A long helix offers a binder no pocket to fill, only a narrow strip of leucines and valines interrupted by polar groups and bordered by charges. The binder has to cover the greasy parts while giving the polar ones acceptable neighbors. That is the problem with this transposase from Nocardioidaceae, whose sequence here may be just one domain.

Target: MAKALIGYMHSDLRTPHHLTAENARLRARVQELEQLVLNLKTENDSLLKAHAELLESSIQEMQPA

Starting minibinder, 93 residues: NPKKKKIKKLKKLIKILEKILQPIKTIKSEIKGLAKILDDLIDDEDDDDDDDDDKKEIKELKKKIKSIINIADDIIDELSKLLKDIKKELANQ

Modelled complex:
Amino acid sequence: MAKALIGYMHSDLRTPHHLTAENARLRARVQELEQLVLNLKTENDSLLKAHAELLESSIQEMQPA
Amino acid sequence: NPKKKKIKKLKKLIKILEKILQPIKTIKSEIKGLAKILDDLIDDEDDDDDDDDDKKEIKELKKKIKSIINIADDIIDELSKLLKDIKKELANQ
Repeated sequence: MAKALIGYMHSDLRTPHHLTAENARLRARVQELEQLVLNLKTENDSLLKAHAELLESSIQEMQPA
Repeated sequence: NPKKKKIKKLKKLIKILEKILQPIKTIKSEIKGLAKILDDLIDDEDDDDDDDDDKKEIKELKKKIKSIINIADDIIDELSKLLKDIKKELANQ
């Protein structure tokens, strides 16, 4: 917790606190949504694989002997 | 009964696919709302000199948002096609 935001103690010609705080909030939300989407992509890939395996099983049953 | 087994598995896949599709659409809608917020921030900043870390951070977030939207669109498209294909296969049983 000791990572300092000491740059804000600098006289602020360019310390738009609205951008720093709002950017941090928006960045955190974007990262959270990115993680959710990537998790859903992994599940999507698993579903595509499960469907392909089901089709393979159907072909196998057409050639039983 | 192999046909009954296949039908059961197809129905299970449909149920899972339908459970996933709604959250992805909701996430896409939310991330588009964030893109609009970022557009509003850039509009306020465009009259300033185009020189800085603040605009760069916003532009990086917009790029990440666009990438996430593209991924969500791809997932929605693939799941919708798969759902349609599985429903068609089930109807042919």

Every structure and outcome below is a computed prediction, with nothing measured at the bench.

The binder lays two helices along the target. Its first runs past target Leu54, Leu47, Leu40 and Leu33, and its second returns past target Val30, Val37, Asn44 and His51. Each step makes one or more swaps in the binder and is compared with the parent, meaning the best design so far.

Step 1 is Glu78Ser, which, per the model, probably enhances recognition of the target. Glu78, on the binder's second helix, hydrogen bonds to target Asn44 but sits near the like charge of target Asp45. Serine keeps the hydrogen bond without the charge, so relief of repulsion is a plausible explanation. Binder Ile75 also picks up target Leu40. This design becomes the parent.

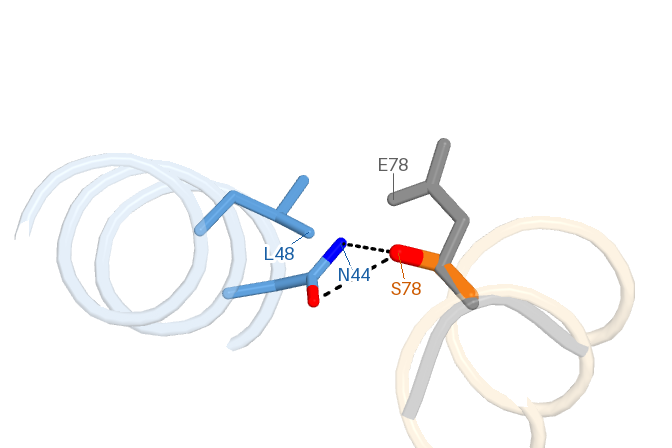
Glu78Ser beside target Asn44 and Leu48, with the old side chain in gray, the new one in orange and target residues in blue. Here and below, any dashes link polar atoms that lie close in one sampled model; the description keeps to bonds found in a majority of the models.

Step 2 is Leu82Asp, and its predicted effect on binding is detrimental. One turn further along the second helix, the leucine rests against target Leu47, Leu48 and His51. Aspartate gains a hydrogen bond to that histidine but loses Leu47. The likely cost is stripping water from a carboxylate beside the target's leucines, which the new bond may not repay. The parent stays.

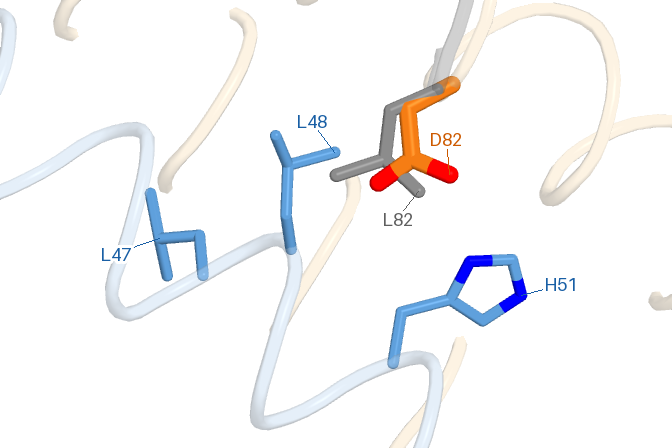
Leu82Asp with target Leu47, Leu48 and His51.

Step 3 pairs Leu41Tyr with Asp54His, and in silico it looks like a wash. Binder Leu41 only grazes target Asn23 and Leu26, whereas tyrosine lies against target Leu19, Glu22 and Leu26 and hydrogen bonds to the glutamate. Binder position 54 remains marginal either way. The contacts don't explain why the added coverage earns nothing, and neither swap is kept.

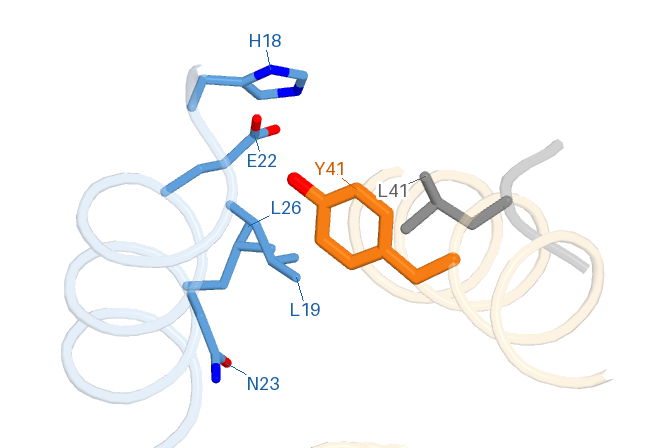
Leu41Tyr near target Leu19, Glu22, Asn23 and Leu26.

Step 4 combines Glu30Tyr and Leu41Phe, which the model expects to impair recognition severely. Binder Glu30 forms a salt bridge with target Arg29 and leans on target Leu33. Tyrosine touches both but cannot pair with the charge, while phenylalanine at binder position 41 finds no lasting partner. The lost bridge is a reasonable suspect, though the swaps aren't separated. Both are dropped.

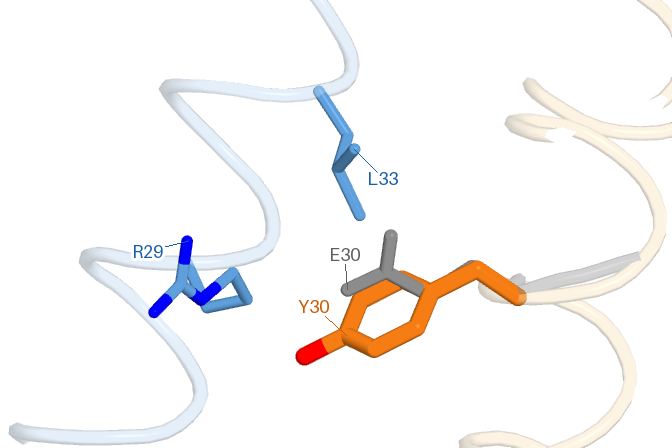
Glu30Tyr alongside target Arg29 and Leu33.

Step 5, Ile58Phe, has a neutral computed effect on binding. On the second helix, the ring turns a glancing contact with target Asn23 into a fuller one, and binder Glu57 gains a hydrogen bond to the same residue. Covering a polar amide with a phenyl ring probably offers little hydrophobic reward. The parent keeps its isoleucine.

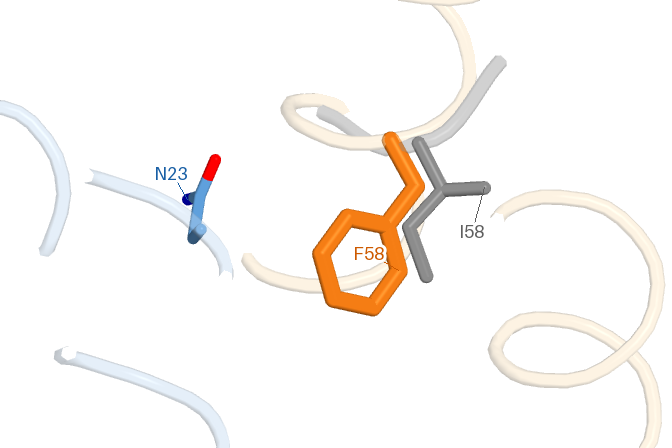
Ile58Phe next to target Asn23.

Step 6 makes Ile20Ala and Ile31Leu together, and the modelled result looks like a downgrade. Binder Ile20 lies against target Glu43; alanine gives that up and only brushes target Leu47. Binder position 31 contacts target Leu33 before and after, while binder Lys6 loses its hydrogen bond to target Ser58. Lost reach at position 20 could be responsible, but this step alone can't establish that. The pair is discarded.

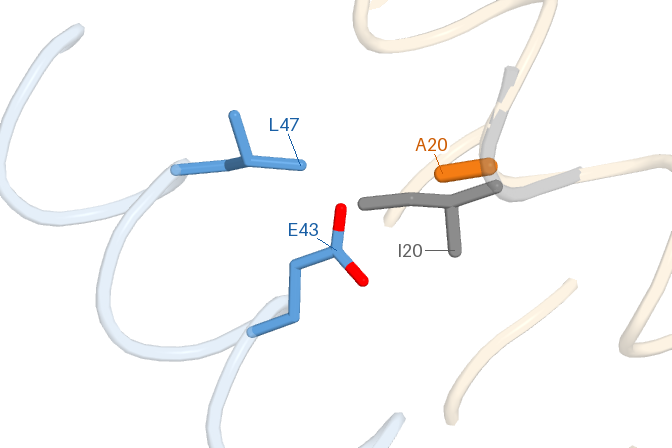
Ile20Ala with target Glu43 and Leu47.

Step 7 brings Leu34Lys and Ile68Ala, and per the model, recognition probably suffers badly. In the parent, Leu34 leans on target Arg29, and Ile68 covers target Glu34 and Val37. The variant can't be placed reliably on the target, so there are no new contacts to interpret. Putting lysine near arginine while trimming a hydrophobic side chain from the other helix could undermine both sides of the grip. Neither swap survives.

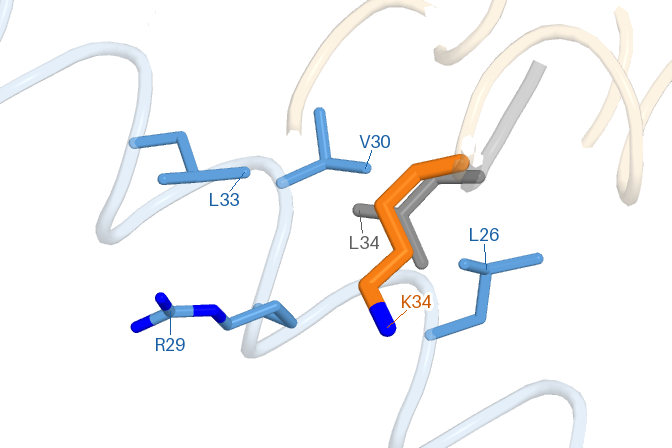
Leu34Lys shown with target Leu26, Arg29, Val30 and Leu33.

Step 8 is Ile75Met, with a strongly detrimental predicted effect. The isoleucine sits against target Leu40, Lys41 and Asn44. Methionine retains the latter two but loses Leu40, and binder Leu82 slips off target Leu47. Both side chains are hydrophobic, so shape seems to matter: a flexible, unbranched chain may fill this spot less well than a compact, branched one. Ile75 stays.

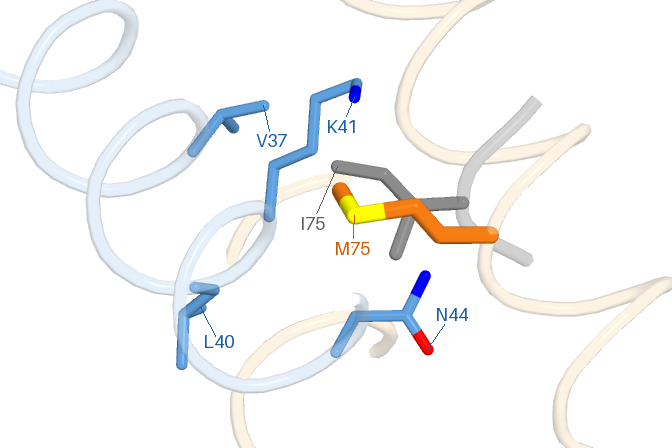
Ile75Met among target Val37, Leu40, Lys41 and Asn44.

Step 9, Asp52Thr, comes out about even in silico. The position belongs to the binder's acidic stretch at the start of its second helix, and neither residue engages the target consistently. With no interaction made or broken, little change is what you would expect. The parent is unchanged.

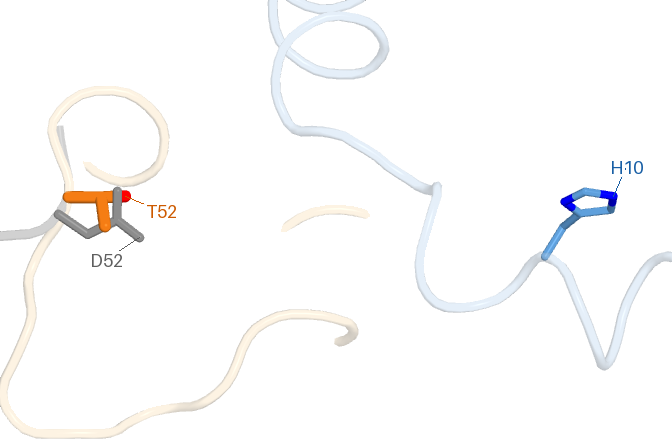
Asp52Thr, with target His10 also drawn.

Step 10 is Ile31Leu alone, which the model says probably improves recognition. Both isomers contact target Leu33, so the contacts don't explain the gain. Leucine's greater helix propensity or a better fit of its branched tip might contribute. Since the same swap was part of step 6, the setback there now points toward Ile20Ala or the combination. Leu31 joins Ser78 in the new parent.

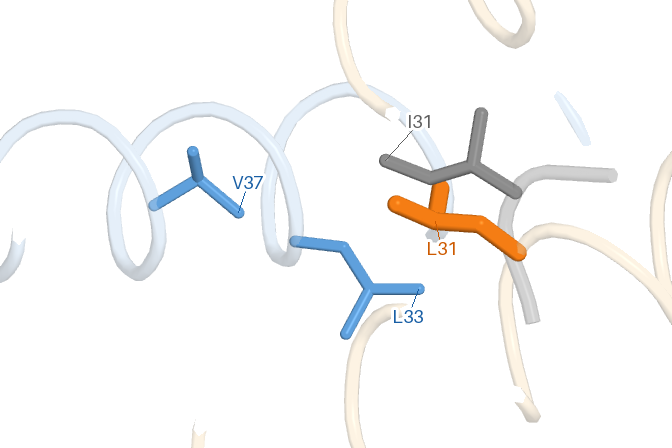
Ile31Leu beside target Leu33 and Val37.

Step 11 is Ile16Val, and its expected effect on binding is neutral. Valine is one carbon smaller but still reaches target Leu47 from the first helix, suggesting that the extra carbon does little here. The swap is not carried forward.

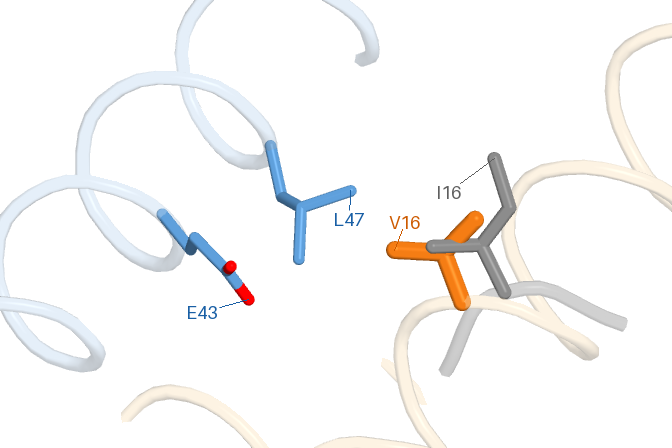
Ile16Val near target Glu43 and Leu47.

Step 12 couples Lys6Arg with Leu82Ile, and computationally it looks like a downgrade. Binder Lys6 lies along target Leu54 and Ser58; arginine keeps the serine contact and hydrogen bonds to the leucine's backbone. Isoleucine at binder position 82 holds target Leu48 and His51 but loses Leu47, and binder Glu89 loses its hydrogen bond to that histidine. The losses may outweigh the new bond, but neither swap can be blamed alone. Both are dropped.

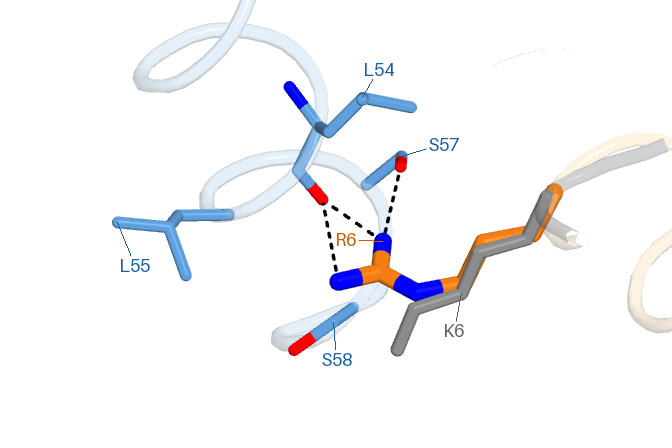
Lys6Arg with target Leu54, Leu55, Ser57 and Ser58.

Step 13 is Ile24Tyr, which per the model probably impairs recognition by a wide margin. The isoleucine contacts target Leu40. Tyrosine adds target Val37 and hydrogen bonds to the target backbone at Leu40 and Lys41. However, binder Ile68 and Ile71 both lose target Val37, and binder Ile75 loses target Asn44. The large ring on the first helix appears to gain its contacts by crowding out the second. The parent stands.

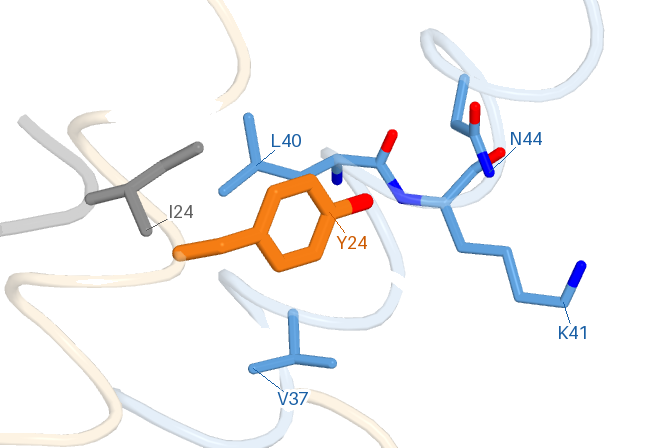
Ile24Tyr among target Val37, Leu40, Lys41 and Asn44.

Step 14 makes Ile75Leu and Leu82Asn, for a neutral net effect on predicted binding. Leucine preserves the contacts with target Lys41 and Asn44 and reaches Leu40, which Ile75 no longer does in this parent. Asparagine gives up target Leu47, stays against Leu48 and hydrogen bonds to His51. This fits a preference for branched side chains at binder position 75, although the swaps could be offsetting each other. Neither is kept.

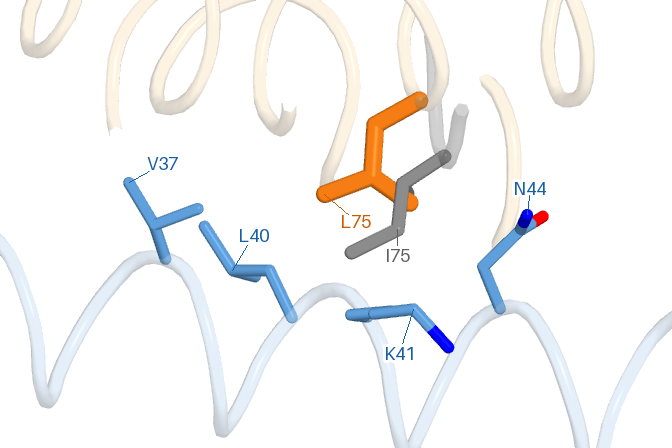
Ile75Leu beside target Val37, Leu40, Lys41 and Asn44.

Step 15, Leu31Tyr with Ile37Val, looks like a major downgrade in silico. In the parent, Leu31 meets target Leu33 and Ile37 skims target Leu26. The variant has no trustworthy bound arrangement, so any explanation is a guess. Tyrosine may be too bulky for a position that accepts leucine and isoleucine, but the valine could contribute too. Both are discarded.

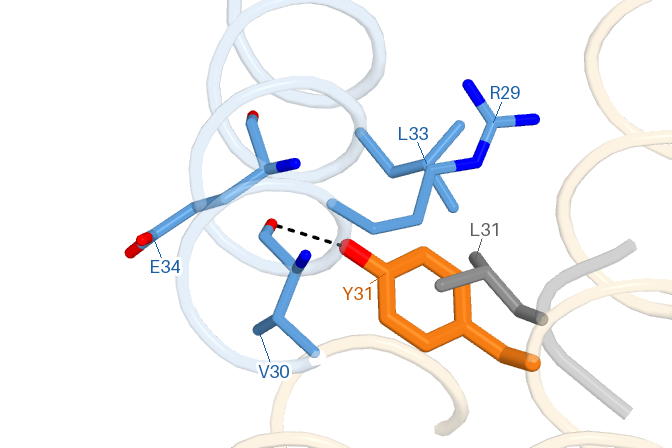
Leu31Tyr shown with target Arg29, Val30, Leu33 and Glu34.

Step 16 pairs Ile20Asn with Leu79Ile, which the model suggests enhances recognition. At binder position 20, a nonpolar contact with target Glu43 becomes a hydrogen bond, while position 79 eases away from target Asn44. Elsewhere, binder Leu13 gains target Leu47 as binder Leu82 loses it, and binder Ile27 gains target Val37. An amide is a natural partner for a carboxylate, but the credit belongs to the pair. Both swaps enter the parent.

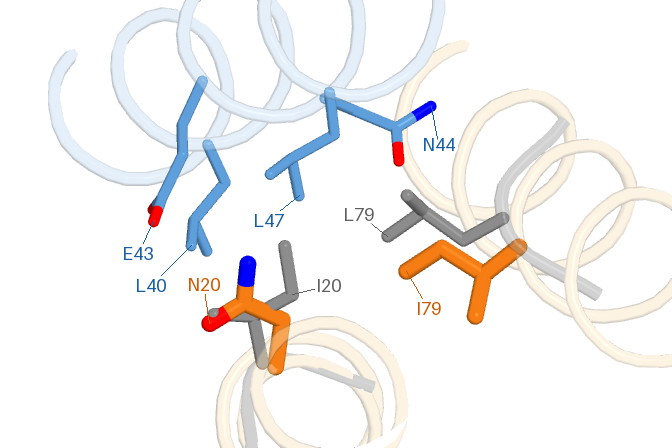
Ile20Asn and Leu79Ile with target Leu40, Glu43, Asn44 and Leu47.

Step 17 is Leu82Asn alone, and the modelled effect on binding is neutral. Asparagine keeps target Leu48 and trades nonpolar contact with target His51 for a hydrogen bond, while binder Leu13 adds target Ala50. The similarly sized aspartate also bonded to that histidine yet fared worse, which suggests that charge was its problem, though the parents differ. Leu82 remains.

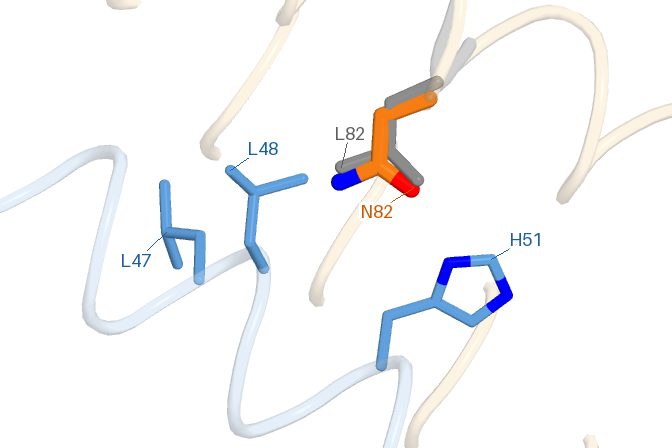
Leu82Asn next to target Leu47, Leu48 and His51.

The best design overall comes from step 16 and carries Ile20Asn, Ile31Leu, Glu78Ser and Leu79Ile. It is predicted to be far better than the start, with a confidently modelled interface.

Final sequence: NPKKKKIKKLKKLIKILEKNLQPIKTIKSELKGLAKILDDLIDDEDDDDDDDDDKKEIKELKKKIKSIINIADDIIDSISKLLKDIKKELANQ

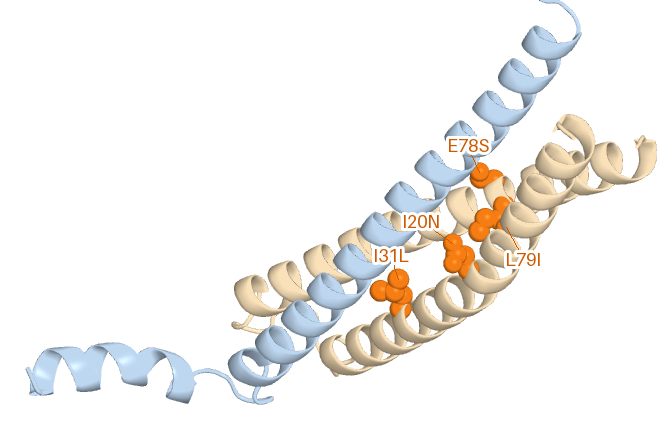
The whole final complex, with the target in pale blue, the binder in pale orange and side chains that differ from the start as orange spheres.

What the predictions favor against this target is a core of branched aliphatic side chains shared between the binder's helices: Ile24 on target Leu40, Leu31 on target Leu33, Ile68 and Ile71 on target Val37, and isoleucine or perhaps leucine at 75 beside target Lys41 and Asn44. Around that core, they favor matched polar partners: Ser78 for target Asn44, Glu30 for target Arg29, and Asn20, tested only alongside Ile79, for target Glu43. Binder position 82 accepts leucine or neutral asparagine.

They disfavor acidic residues at binder positions 78 and 82, methionine at 75 and tyrosine at 24. Paired swaps also cast suspicion on tyrosine at 30 or 31, lysine at 34 and alanine at 20 or 68. Extra contacts near target Leu19 and Asn23 bring no clear predicted gain, so the better prospect is to match the chemistry at existing contacts while leaving room for both helices to sit against the target.